# Mutating a minibinder against an ASCH domain-containing protein

Target, an ASCH domain-containing protein: MNEQIKQYWHEFCQKHNLDYETPVEAWAFGATQKDADELASLVDKGIKTATTSAYELYSKDETVPKTGEWSIILDGNQQPVCVIRECCVEIIPYNLISKEHAYHEGEGDRSYEHWRRVHDDFFTREYKEVGKEFYPQAPMVCEVFEKVE

Starting minibinder: MTMDMWYAVRNRMKALAKLAGFSYPLTEEQIEELREKARAFAKSKGMSDEDAEEAIDLNLKAYEENGSFAPAKI

Co-folded model of the target and the binder:
Amino acid sequence: MNEQIKQYWHEFCQKHNLDYETPVEAWAFGATQKDADELASLVDKGIKTATTSAYELYSKDETVPKTGEWSIILDGNQQPVCVIRECCVEIIPYNLISKEHAYHEGEGDRSYEHWRRVHDDFFTREYKEVGKEFYPQAPMVCEVFEKVE
Amino acid sequence: MTMDMWYAVRNRMKALAKLAGFSYPLTEEQIEELREKARAFAKSKGMSDEDAEEAIDLNLKAYEENGSFAPAKI
Repeated sequence: MNEQIKQYWHEFCQKHNLDYETPVEAWAFGATQKDADELASLVDKGIKTATTSAYELYSKDETVPKTGEWSIILDGNQQPVCVIRECCVEIIPYNLISKEHAYHEGEGDRSYEHWRRVHDDFFTREYKEVGKEFYPQAPMVCEVFEKVE
Repeated sequence: MTMDMWYAVRNRMKALAKLAGFSYPLTEEQIEELREKARAFAKSKGMSDEDAEEAIDLNLKAYEENGSFAPAKI
């Protein structure tokens, strides 16, 4: 973490009585500045409490997120917006992801139909970047989290 | 250098590491391979040499701080 983000984390830890050495990762949503800004705003407003990533795009030695882990959500300029904590993580085939999960991702009208259209497009592009064709049974890392601050 | 350039280079370096099957942490040789391929990509997108090097350096610094190129989450 750069010094600005380290300072943000230390101030959060001080306020919440956490050890300054508590592990944390800082990251931004999506693949563009616009994605990062929009999705961080939804988390900050309490609208977005879930996210999805492609299990097959994790490197073999990367860990999948785990319950209880802390994250700092960054905006499209890599500036800290808020802190979240992982509540639940499941690996689910893409075509079996529930309407409830789609609703908690908080996008658009929060319908499954809108969610599916956006995510079909997003994962098709993500898979294409690594020479793969996206498919409905692709295993997805489905996370539920809560904003703490 | 613009944030659009930063994101373009970040997305490409992440994809290149995945395509190459690299494990984290990256070796110095693997980092140099990513630099060379990222330079070629940046040039193909019309970035100046100065902008390309800045975007690459900032993305490698982020990698060093985070331990990986994070998977995209939506």

All structures and binding changes here were predicted computationally, and none was confirmed by measurement.

## Helix 1 and the C-terminal residue

Trial 1 was Y7S/I74L. The binder's Y7, in helix 1, rested against target A31, T32 and Q33 and hydrogen-bonded to Q78. Its terminal I74 nestled against target H119, F122 and F123. Per the model, the pair probably impaired recognition severely. No reliable complex emerged to show which mutation was responsible.

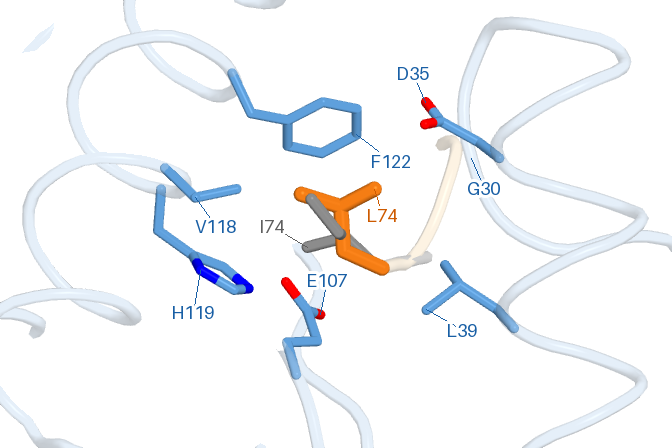
I74L (old side chain gray, new orange) near target L39, H119 and F122 (blue). Dashes in these pictures mark polar contacts in a single prediction; some don't hold up in repeat predictions, and the text doesn't count them.

Trial 2, R12N/I74N, changed the same isoleucine and a helix 1 arginine salt-bridged to target E129. Predicted affinity weakened greatly. N12 made no lasting contact, while N74 hydrogen-bonded to target H119 but left F123. Losing both a charge pair and hydrophobic packing plausibly outweighed the new bond.

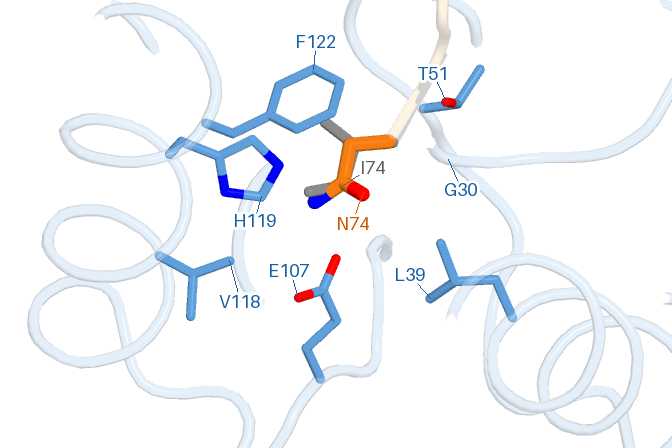
I74N beside target T51, H119 and F122.

Trial 3, E65Q/I74S, altered the terminus along with helix 3's E65, which contacted target M1 and N2. Swapped into the working design, the pair impaired modelled binding. Q65 only grazed the target. S74 added hydrogen bonds to target T52, E105 and H119 but lost F123, suggesting that polar bonds were a poor substitute for nonpolar bulk.

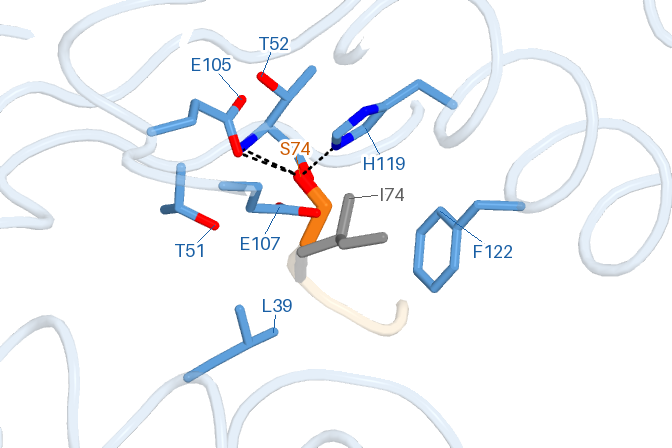
I74S among target T52, E105, H119 and F122.

Trial 4 made Y7L alone, replacing the ring that lay on target A31 to Q33. With it, affinity was expected to fall sharply. The binder could not be placed confidently. Leucine probably could reproduce neither the ring's flat packing nor its hydroxyl's bond to target Q78.

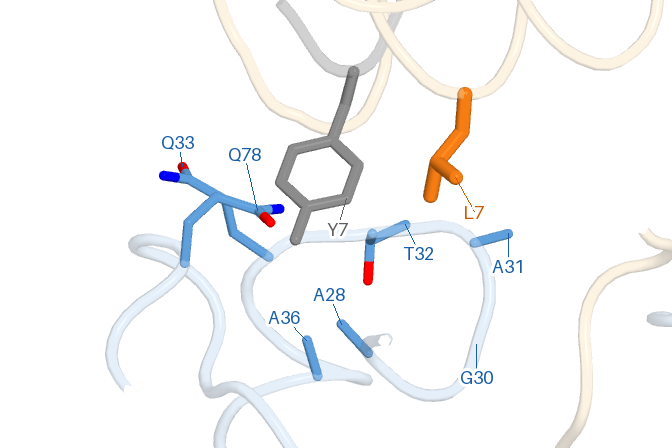
Y7L near target A31, T32, Q33 and Q78.

## Along helix 1 and the neighbouring loop

Trial 5 was K18H/K61E. In helix 1, K18 hydrogen-bonded to the backbone of target E56 and Y58 and leaned on L57 and V130; K61, in helix 3, had no stable contact. The model indicated probably enhanced recognition, and this became the working design. H18 kept only the packing, E61 stayed unengaged, and binder A72 gained a backbone hydrogen bond to target E126. These contacts did not clearly explain the gain.

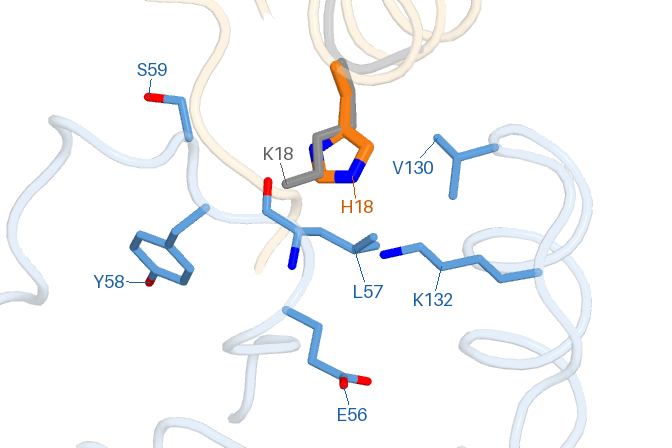
K18H beside target E56, L57, Y58 and V130.

Trial 6, M3Y/Y7H, changed two helix 1 residues that both touched target Q33. Computed affinity weakened drastically. No dependable pose remained. Given Y7L, losing the tyrosine may have been enough, though M3Y could have contributed.

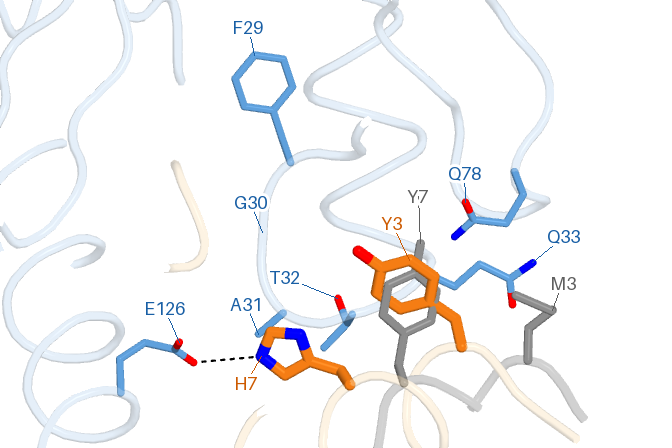
M3Y/Y7H near target A31, T32, Q33 and Q78.

Trial 7 was A15E/N66W. Helix 1's A15 sat against target E129, and helix 3's N66 brushed target A26. In the working design, the pair badly impaired predicted binding. The binding mode became uncertain. Repulsion between the glutamates and crowding by tryptophan were both possible causes.

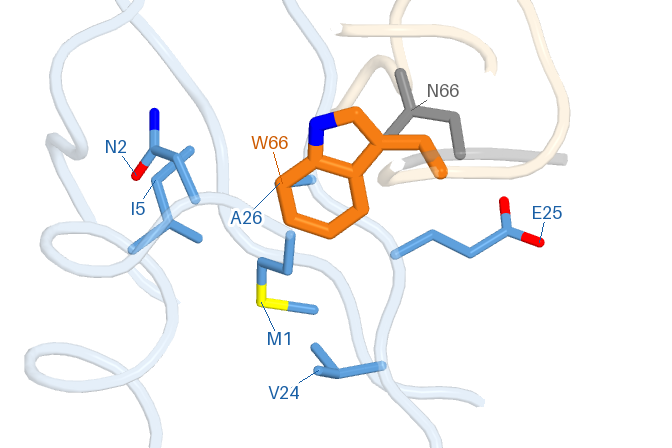
N66W, overlaid on the earlier design's pose, near target M1, E25 and A26.

Trial 8, M3L/Y24W, replaced the methionine on target Q33 and a loop tyrosine lying against target S59 and E62. Affinity was expected to drop steeply. L3 still reached Q33, but W24 disengaged and binder S68 lost its hydrogen bond to E62. Despite new bonds elsewhere, the disturbed loop seemed the likelier cause.

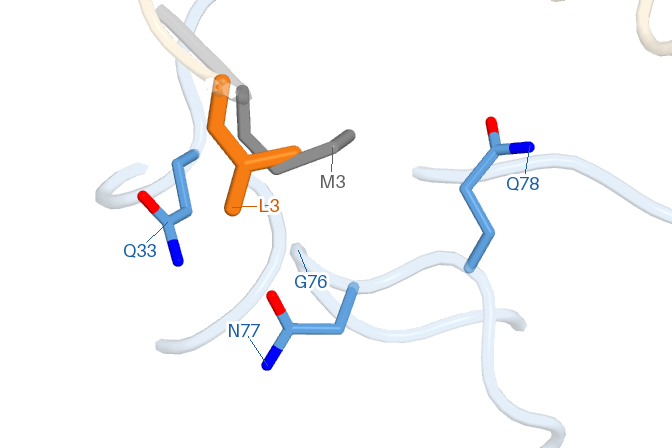
M3L beside target Q33, N77 and Q78.

Trial 9 was L19Q/F22L. Helix 1's L19 pressed on target V130, and the loop's F22 skimmed target S59. Per the model, recognition probably suffered. Q19 kept the V130 contact and added a hydrogen bond to its backbone, while L22 stayed marginal, so the contacts left the decline unexplained.

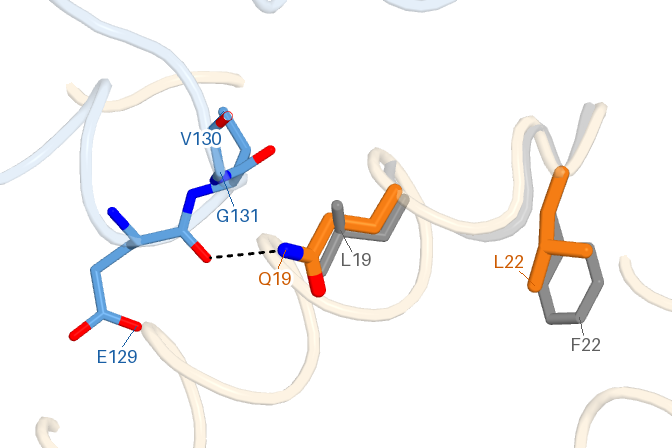
L19Q/F22L with target E129, V130 and G131.

## The C-terminal loop and the helix 1 face

Trial 10, P71R/I74S, changed the terminal isoleucine and a loop proline resting on target L57 and Y58. The pair weakened predicted affinity. R71 formed salt bridges with target E25 and E62, but S74 lacked the packing on target F122 and F123, and binder A72 lost its contacts too. As in trial 3, lost hydrophobic contact probably mattered.

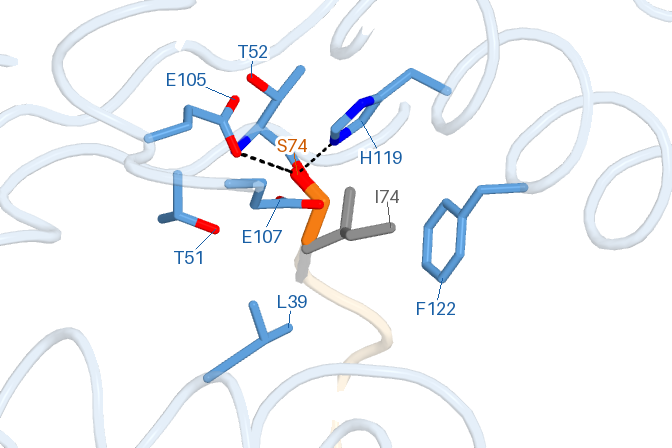
I74S near target T52, E105 and H119.

Trial 11 was H18W/K73S. H18 touched target L57 and V130, while the loop's K73 lay along target W27, T51 and S53 and salt-bridged to E143. The swap left modelled binding about the same and was not kept. W18 additionally reached target E56 and K132, and S73 hydrogen-bonded to target T51 and T52, perhaps offsetting the lost lysine contacts.

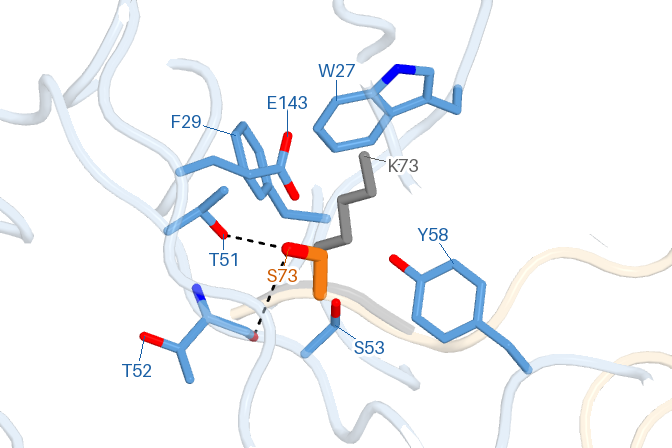
K73S among target W27, T51, T52 and E143.

Trial 12, Y7H/S23R, replaced the tyrosine bonded to target Q78 and a loop serine bonded to target D61. With both, affinity was expected to plunge. There was no trustworthy pose, as with every Y7 replacement, so the effect of S23R could not be judged.

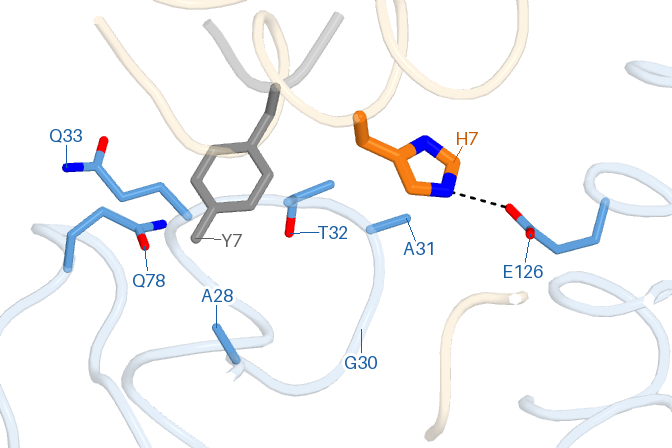
Y7H near target T32, Q33 and Q78.

Trial 13, A15T/Y24H, revisited the alanine against target E129 and the tyrosine against target S59 and E62. According to the model, recognition was probably much poorer. T15 shifted to target V130, binder R12 lost its salt bridge to E129, and H24 made no stable contact. Crowding at 15, lost packing at 24, or both could account for it.

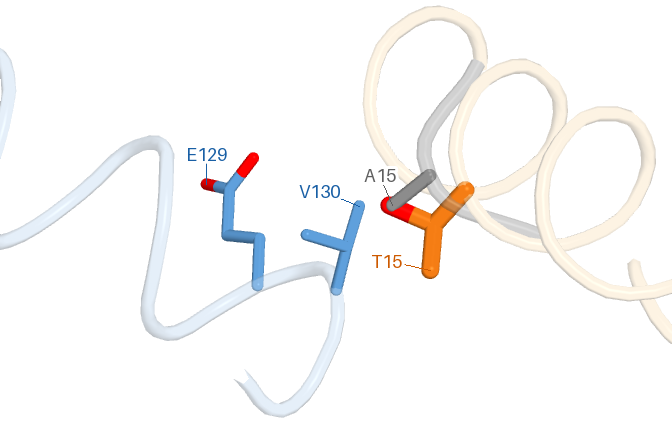
A15T beside target E129 and V130.

Trial 14 was R10N/K73T. Helix 1's R10 hydrogen-bonded to the backbone of target G30, and K73 paired with target E143. Predicted affinity stayed roughly as it was, and the working design was retained. N10 disengaged, while T73 met target W27, F29 and S53 and hydrogen-bonded to T51 and T52. Like S73, it preserved a backbone bond to G30, which may matter more than charge here.

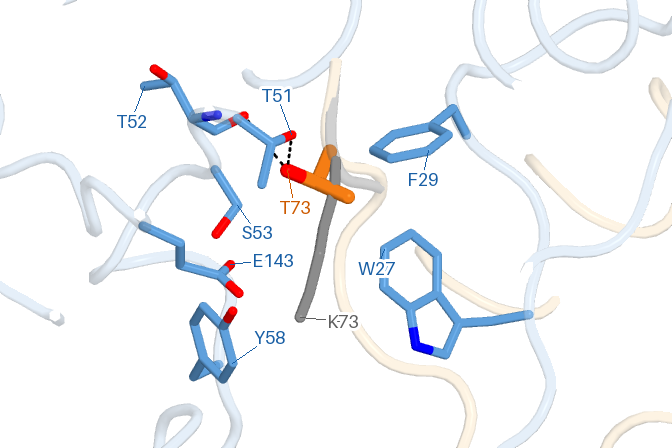
K73T among target W27, F29, T51 and S53.

## The edges of the interface

Trial 15, E65W/P71V, changed the glutamate on target M1 and N2 and the proline on target L57 and Y58. The swap hardly altered computed binding and was not carried forward. W65 lay against target N2, I5 and K6, and V71 added target S53 and E62. Contacts lost by binder S23, Y24 and S68 may have cancelled those gains.

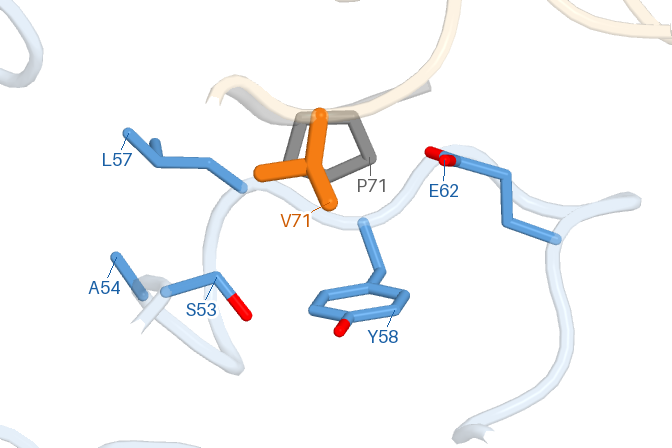
P71V near target S53, L57, Y58 and E62.

Trial 16 was W6Y/H18K. Helix 1's W6 leaned on target Q78, and H18, on target L57 and V130, reverted to lysine. Affinity was expected to rise, and both mutations entered the working design. Y6 kept the packing and added a hydrogen bond to Q78, while K18 regained its bonds to the backbone of target E56 and Y58. Either could have helped, but since gains accompanied both directions of the swap at 18, neither residue was shown to be superior there.

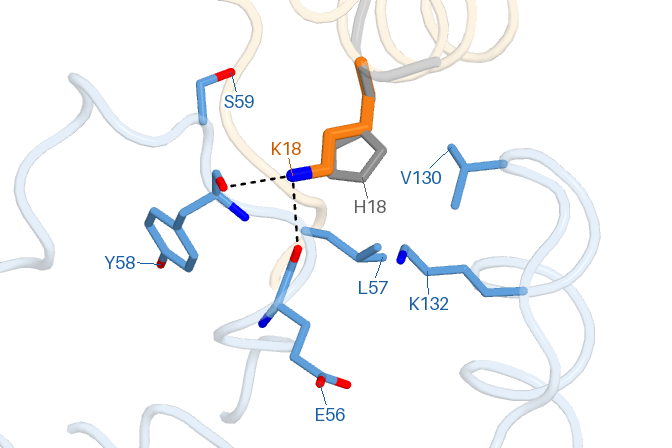
H18K beside target E56, L57, Y58 and V130.

Trial 17, S68H, replaced a loop serine that touched and hydrogen-bonded to target E62. Per the model, it probably enhanced recognition, and it was kept. H68 contacted and hydrogen-bonded to both target E25 and E62, and binder N66 also settled against E25. The larger imidazole likely spanned carboxylates that serine could not reach together.

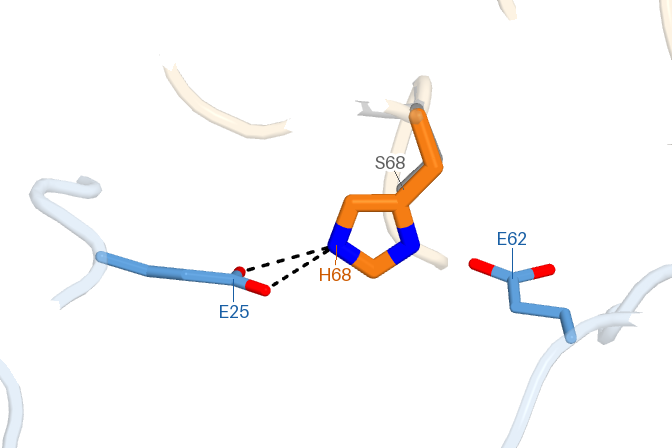
S68H with target E25 and E62.

## What this target wants from a binder

The best design came from trial 17, carried W6Y/K61E/S68H and was predicted to bind far better than the start: MTMDMYYAVRNRMKALAKLAGFSYPLTEEQIEELREKARAFAKSKGMSDEDAEEAIDLNLEAYEENGHFAPAKI

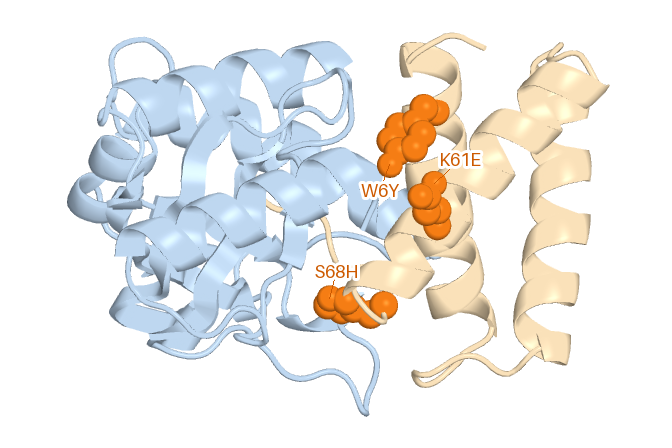
The final complex, target pale blue and binder pale orange, with side chains changed from the start as orange spheres.

The predictions favored tyrosine at binder position 7, lying across target T32 and Q33 and bonding to Q78, and isoleucine at 74 against target H119, F122 and F123, with its backbone bonded to K48, T51 and T52. Every variant lacking either fared worse, although only Y7 was changed alone. Histidine at 68, bridging target E25 and E62, was the one gain traceable to a single mutation.

On the weaker evidence of paired mutations, the predictions also favored the binder's Y6 near target Q78, Y24 against target S59 and E62, and R12, a small A15 and a nonpolar L19 facing target E129 and V130. Binder position 18 accepted lysine, histidine or tryptophan, and 73 tolerated serine or threonine. E61 had no evident interface role.

The modelled results argued against replacing Y7, making 74 polar, enlarging 15 or changing the ring at 24. Extra hydrogen bonds and salt bridges did not rescue designs that gave up hydrophobic packing at the binder's C-terminus.